# Mutating a minibinder against a DinB-like protein from Cytophagales

Target, a DinB-like domain-containing protein: MKQLTLVLFLTFAGQLYAQDAPKSEFAKDFSPAWTTSTDIAVQVAEAMPENLYDFKPNDSSMTFREQIVHMAYTAYFLTTYFSQENKPAYDQPDMSTNTKEEVVQYLRDNIVKATEKINALSDDQMNEEVKVFSGKMMKRYMAIYFVQDHLTNHRAKANLYIRINNIKPPEYGFF

Starting binder, 74 residues: VSDENSPEASELIFLLYEHHDGGSKELIKLIKKIAKKTSEEDFIRILKKALKAPDIDSVLDILRAAAADADDDD

This is the structural model for those sequences.
Amino acid sequence: MKQLTLVLFLTFAGQLYAQDAPKSEFAKDFSPAWTTSTDIAVQVAEAMPENLYDFKPNDSSMTFREQIVHMAYTAYFLTTYFSQENKPAYDQPDMSTNTKEEVVQYLRDNIVKATEKINALSDDQMNEEVKVFSGKMMKRYMAIYFVQDHLTNHRAKANLYIRINNIKPPEYGFF
Amino acid sequence: VSDENSPEASELIFLLYEHHDGGSKELIKLIKKIAKKTSEEDFIRILKKALKAPDIDSVLDILRAAAADADDDD
Repeated sequence: MKQLTLVLFLTFAGQLYAQDAPKSEFAKDFSPAWTTSTDIAVQVAEAMPENLYDFKPNDSSMTFREQIVHMAYTAYFLTTYFSQENKPAYDQPDMSTNTKEEVVQYLRDNIVKATEKINALSDDQMNEEVKVFSGKMMKRYMAIYFVQDHLTNHRAKANLYIRINNIKPPEYGFF
Repeated sequence: VSDENSPEASELIFLLYEHHDGGSKELIKLIKKIAKKTSEEDFIRILKKALKAPDIDSVLDILRAAAADADDDD
């Protein structure tokens, strides 16, 4: 019992730390906030029952599924877009026929990819100026900060969908 | 149209989905169809027109018309 529990915990902890360590001072300081925000996003995606995954508050809103897929895709897309010269094409998938479990796994996978992009950037790269969608120039680390702001916006919306259905959403946490 | 969107097209797609709460199923389907069947220049023009539309119904009408025109050009 104790030995099996210890092995599972160490294996899980090893997987969490298998990602490359942050190369930049920004990413080192940012990592607790990013980890907290992305952990909450996954918990939100897990908290909605599968039979409610296509709930939407009104006809002009995305469904809960669409919120999660967009959040997942844009975490990957934005971190990649701002981290490299060869810009990725915007190609958000339609996951309307996927199970809840597949959508949640898609979110986990894209969080891993996004985190790898953030952690791979050097101090010099983080301090380079990049053009953001408004046309403004800013330091890359500020564009990376925007990725979390965008994630927070969508996970907050998804959280509200859960409350609208009289389900207690995940606890808000500080890093 | 190439299998890869230009940076300008990708920015416009992101903004379009963001303005309509992250992209609905029909919106995604129409965008992918138009991107595959039109030139880059025409695709960007269509996206800019859609982004100026006042609501999602108008966006979808613009994109449905563009998708229909793309089928006829084949």

The site combined a helical surface of the target, including H70, T74, F77, L78, Y81, H150 and H154, with loops carrying M62, K87 to D94, and F133. The binder's first helix lay against the aromatic residues and histidines, while its N-terminal loop and second helix met the stretch around Y90.

All structures and binding effects described here were computed, and none was tested experimentally. Each design was made from, and compared with, the best so far, called the parent sequence.

## Design 1: S10T, I13K, F14P

All three positions lay in the binder's first helix. S10 touched target F77 and Y90 and hydrogen-bonded to the Y90 backbone, I13 leaned on Y90, and F14 sat among T74, L78, Y90, F133 and H150.

Predicted affinity fell sharply, and no reliable binding pose emerged. Proline removes the aromatic ring and disrupts helical hydrogen bonding, making F14P a likely culprit, although the other mutations may have contributed.

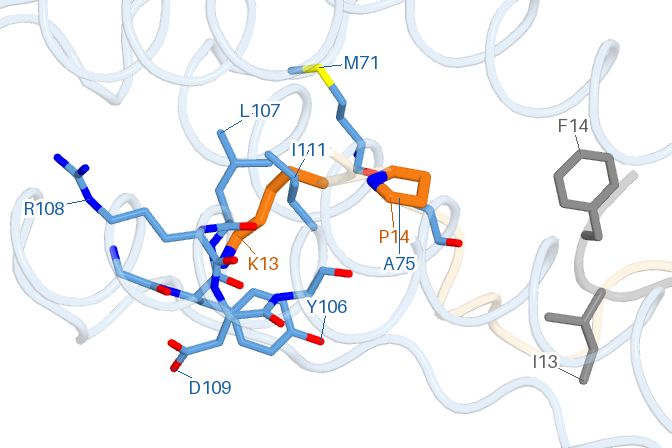
F14P and I13K laid onto the parent's pose, with target residues including M71, A75 and Y106; old side chains are gray, new ones orange and target residues blue. Each close-up shows one of several predicted models, with close polar atoms joined by dashes; a bond that most other predictions lack is treated as absent in the text.

## Design 2: E11L

Binder E11, in the first helix, rested against target Y81 and F133 and hydrogen-bonded to Y81.

The mutation was predicted to weaken binding. Leucine still touched both rings but could not form the hydrogen bond, and binder I28 and K32 lost contacts with target Q92. A polar partner for the tyrosine hydroxyl probably mattered more here than added hydrophobicity.

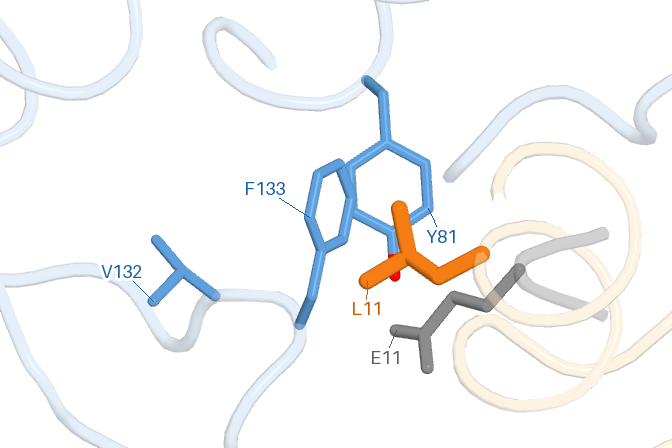
E11L beside target Y81, V132 and F133.

## Design 3: E18T

Farther along the same helix, binder E18 hydrogen-bonded to target H70, H150 and H154.

With threonine there, the design ranked worse and could not be placed on the target with confidence. A short, neutral side chain is presumably a poor substitute for a carboxylate that reaches into a cluster of histidines.

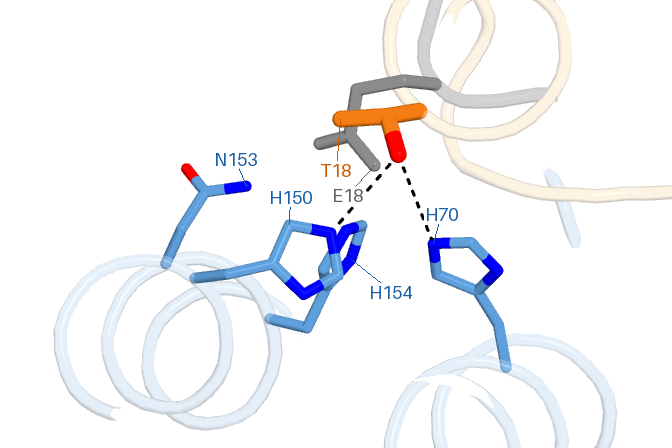
E18T with target H70, H150, N153 and H154.

## Design 4: E18D, D21E, S24D

Besides the histidine-binding E18, this design changed binder D21, a loop residue hydrogen-bonded to the backbone of target M62, and S24, which grazed E66 from the second helix.

Together the mutations were predicted to impair binding. D18 kept the histidine hydrogen bonds but no longer lay snugly against H150. E21 touched S61 and M62, hydrogen-bonded to Q67 and formed a salt bridge with K157. D24 made no lasting contact, and binder K25 and I28 lost contacts with E66 and Q92. Repulsion between D24 and E66 may have offset the gains, but no mutation was isolated.

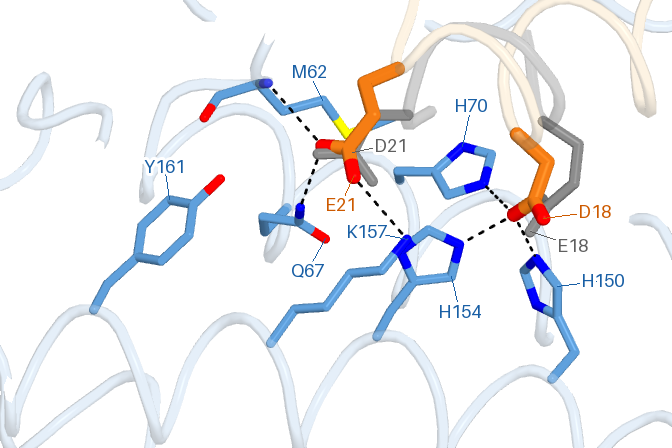
D21E and E18D with target M62, Q67, H70, H150, H154 and K157.

## Design 5: S24G

Binder S24, with its marginal contact to target E66, was next changed alone.

Predicted affinity was essentially unchanged, and the parent sequence stayed. Glycine still brushed E66, while binder K25, I28 and K32 lost contacts with E66 and Q92. Those contacts, like the serine side chain, apparently contributed little in this parent.

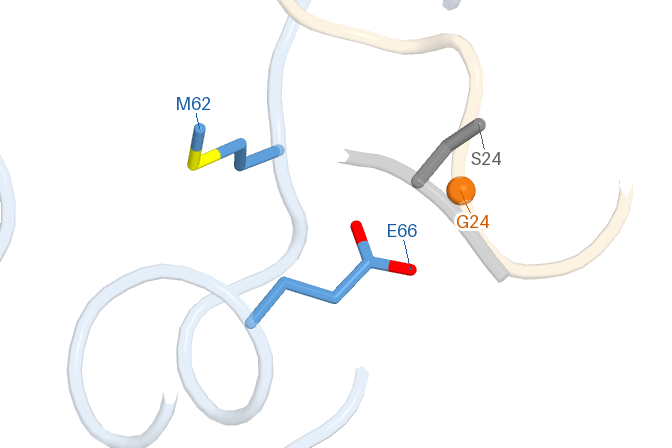
S24G near target M62 and E66.

## Design 6: K32R

Binder K32, in the second helix, formed a salt bridge with target D91 and a hydrogen bond to the Q92 backbone.

Arginine was predicted to strengthen binding, and this design became the parent sequence. R32 kept the salt bridge but not the hydrogen bond, and the K25–E66 and I28–Q92 contacts also lapsed. The broad guanidinium group may pair better with aspartate, though the contacts alone did not explain the gain.

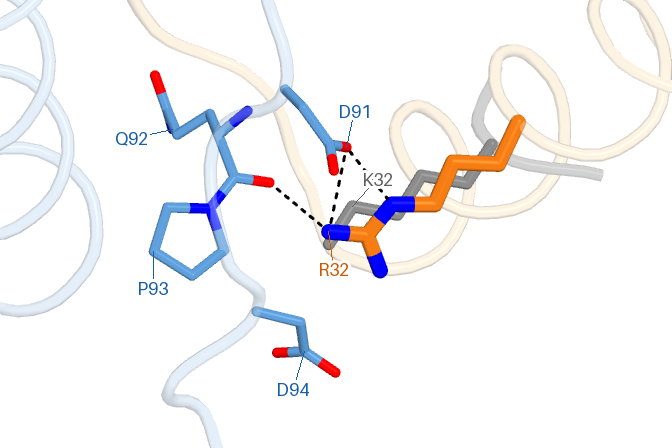
K32R beside target D91, Q92, P93 and D94.

## Design 7: D3L, N5L

In the binder's N-terminal loop, D3 only skimmed target A89, while N5 rested against it.

Predicted affinity rose, and both leucines were carried forward. L3 lay against D91, and L5 maintained the contact with A89. Removing a negative charge near D91 and covering the alanine with a nonpolar side chain could each have helped; their shares could not be separated.

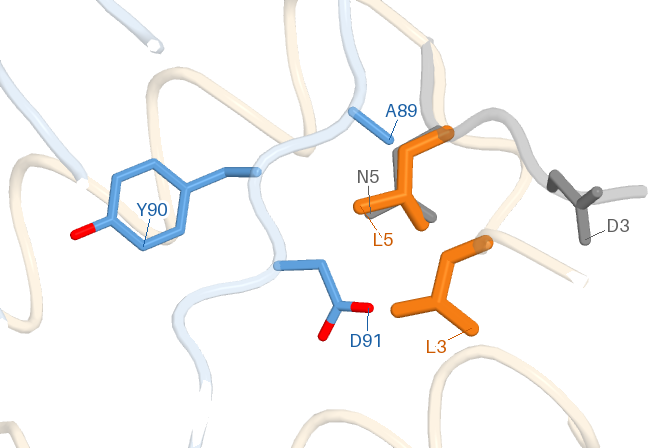
N5L and D3L along target A89, Y90 and D91.

## Design 8: L5T

This mutation replaced the new binder leucine that covered target A89.

It was predicted to destabilize the complex severely. T5 made no persistent contact, binder L3 shifted from D91 to A89, and D21 gained a hydrogen bond to Q67. Since both asparagine and leucine had reached A89, threonine's short, β-branched shape seemed a likelier problem than its polarity.

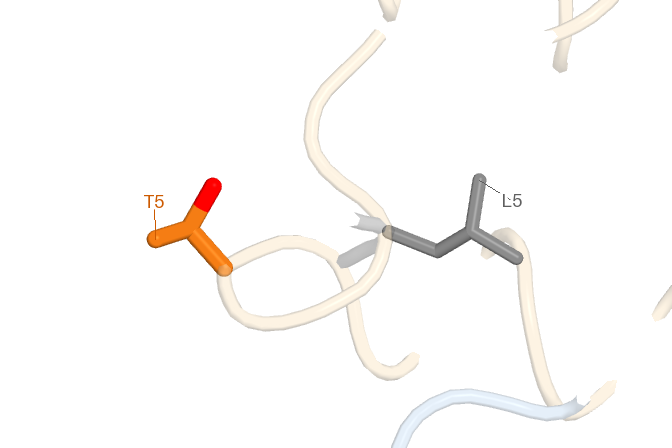
L5T, with the old binder laid onto the new pose and no target residue near enough to draw.

## Design 9: L5Q, E18D, S24P

Binder L5 contacted target A89, E18 bound the histidines, and S24 sat lightly against E66.

The combination ranked far worse and yielded no dependable pose. Aspartate had retained the histidine hydrogen bonds in design 4, so it was unlikely to be the whole explanation. Losing the leucine and placing proline in the second helix may have compounded its shorter reach.

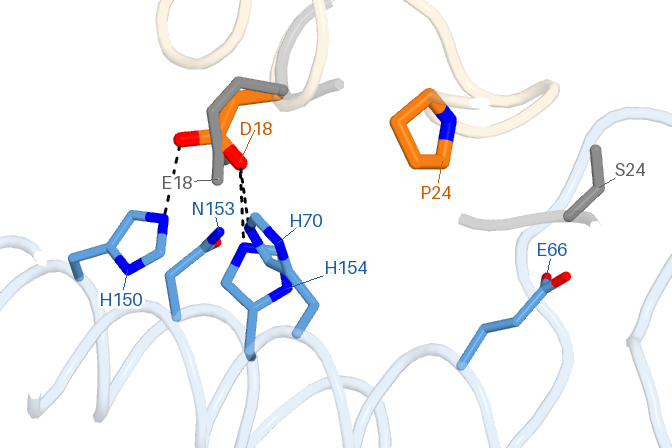
E18D and S24P with target E66, H70, H150 and H154.

## Design 10: L15F, D21G, I28G

Binder L15, in the first helix, had no regular partner on the target. In the current parent, loop residue D21 touched target M62, and I28 in the second helix touched D94.

These mutations were predicted to improve binding, and all three entered the parent sequence. F15 met F133, G21 only brushed M62 and E66, and G28 made no sustained contact. Binder S24 now leaned on E66 and hydrogen-bonded to it, while I56 lost contact with S60. The aromatic pairing plausibly helped, and the glycines may have let the second helix resettle, but the gain belonged to the set.

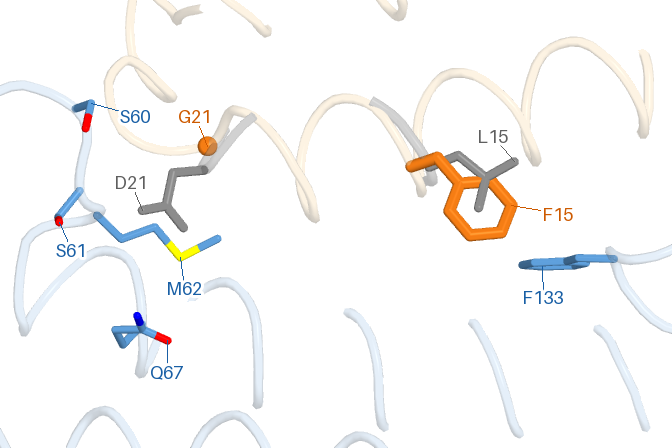
D21G and L15F with target S60, S61, M62, Q67 and F133.

## Design 11: F14L

The ring of binder F14 occupied the pocket lined by target T74, L78, Y90, F133 and H150.

Predicted affinity dropped. Leucine retained Y90 and F133 but lost T74, L78 and H150, while binder E18 drew closer to H70. Hydrophobicity alone seemed insufficient: the smaller side chain probably left the pocket partly empty.

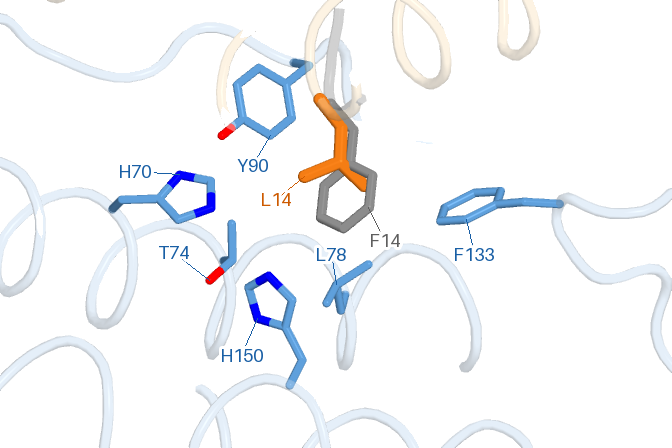
F14L among target T74, L78, Y90, F133 and H150.

## Design 12: K25R, K29R, D73S

Binder K25 lay against target D94. Neither K29, also in the second helix, nor D73 in the fourth engaged the target consistently.

The design ranked about level with the parent sequence and was not kept. R25 added a salt bridge to D94, but binder S24 lost its hydrogen bond to E66, and R29 and S73 remained unengaged. The gain and loss may have cancelled, or the salt bridge may have been worth little.

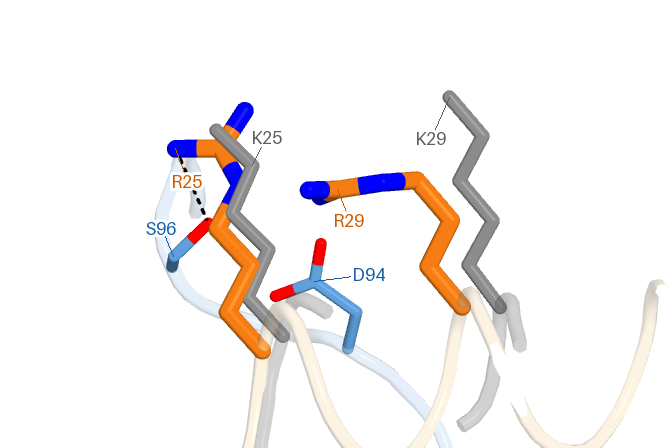
K25R and K29R near target D94 and S96.

## Design 13: P7L, Y17V, S24H

In the binder's first helix, P7 touched target Y81 and K87, and Y17 lay across Y90 and Q92. S24 held its hydrogen bond to E66.

The mutations were predicted to weaken binding greatly. L7 preserved proline's contacts, and H24 touched E66 and Q92, hydrogen-bonding to the latter. V17, however, made only glancing contact with M62, H70, Y90 and Q92, and binder S10 lost F77. Removing the large tyrosine ring was the likeliest cause, though it was not tested alone.

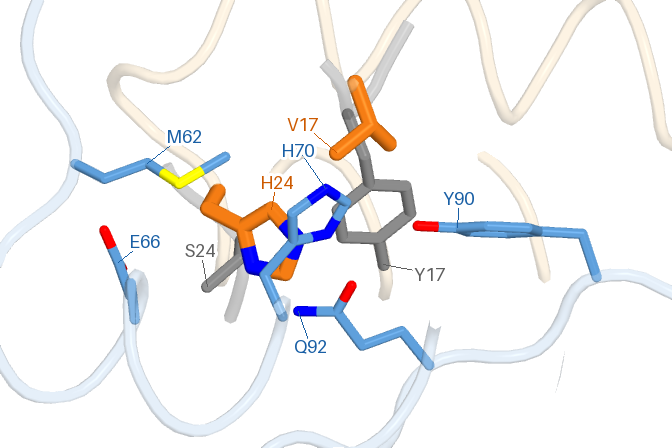
Y17V and S24H with target M62, E66, H70, Y90 and Q92.

## Design 14: E11K, Y17I, E18L

Along the binder's first helix, E11 hydrogen-bonded to target Y81, Y17 contacted Y90 and Q92, and E18 bound the histidines.

Predicted affinity fell steeply, with no credible pose to inspect. Replacing either glutamate alone had already ranked worse in designs 2 and 3, so losing both carboxylates along with the tyrosine ring probably removed too much of the interface.

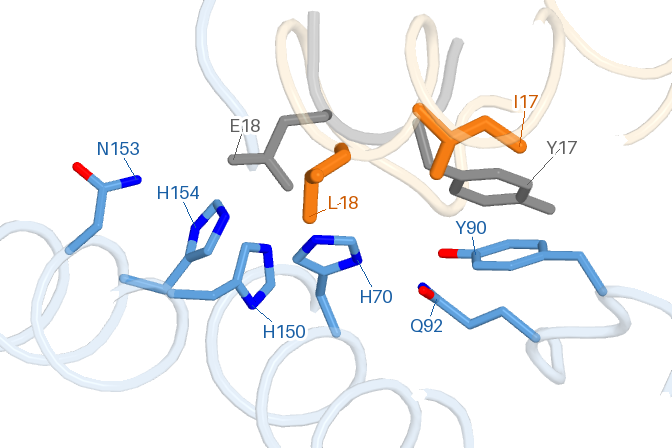
E18L and Y17I with target H70, Y90, Q92, H150 and H154.

## Design 15: D61A

Binder D61, in the fourth helix, had no stable contact with the target.

Predicted binding stayed about the same, and the mutation was not retained. Alanine made no contact either, consistent with a position outside the interface.

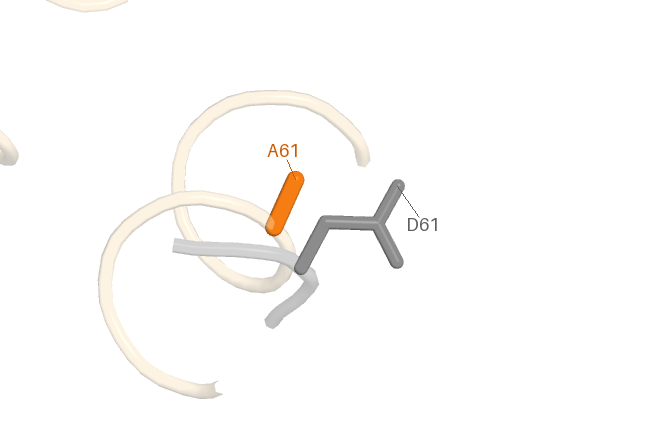
D61A, with no target residue close enough to show.

## Design 16: E4N

Binder E4 sat between the leucines of the N-terminal loop without holding on to the target.

The change had no appreciable effect on predicted affinity, and the parent sequence stood. N4 likewise found no partner, suggesting that this part of the loop engaged the target through its leucines.

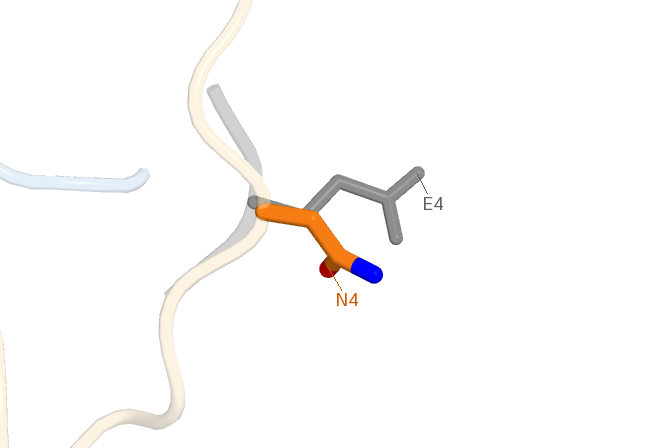
E4N, with no target residue within drawing range.

## The final binder

Design 10 was the best overall, carrying D3L, N5L, L15F, D21G, I28G and K32R. It had a confidently modeled interface and ranked far better in predicted binding than the start.

Final sequence: VSLELSPEASELIFFLYEHHGGGSKELGKLIRKIAKKTSEEDFIRILKKALKAPDIDSVLDILRAAAADADDDD

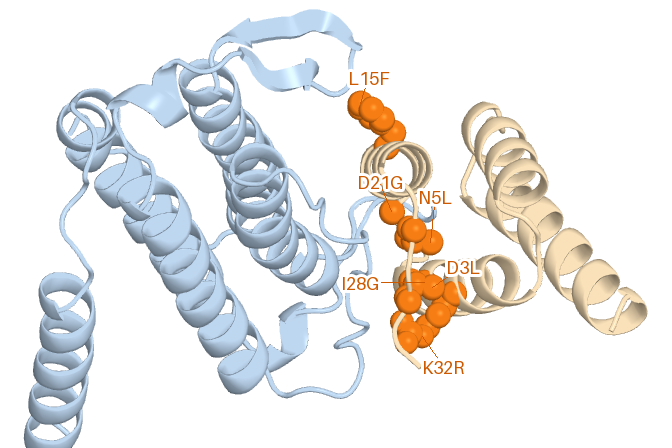
The final complex, with the target pale blue, the binder pale orange and side chains that differ from the start as orange spheres.

## What this target wants from a binder

The predictions favored an interface built on the binder's first helix. Position 14 preferred phenylalanine to fill the pocket around target L78, Y90 and F133. Glutamate suited position 11, for its hydrogen bond to Y81, and position 18, facing H70, H150 and H154. S10, I13 and Y17 surrounded target Y90, and the large ring at 17 appeared important, though these were only changed in combinations.

At the edges, the models favored arginine at binder position 32 for target D91, and leucines at 3 and 5 along D91 and A89. Phenylalanine at 15, against target F133, was favored together with glycines at 21 and 28. Single changes at the noncontacting positions 4 and 61 made little predicted difference.

The predictions argued against smaller side chains at 14, losing the carboxylate at 11 or 18, and threonine at 5. Less directly, they disfavored shrinking Y17 and introducing proline into the contacting helices. Extra salt bridges did not by themselves ensure better predicted binding.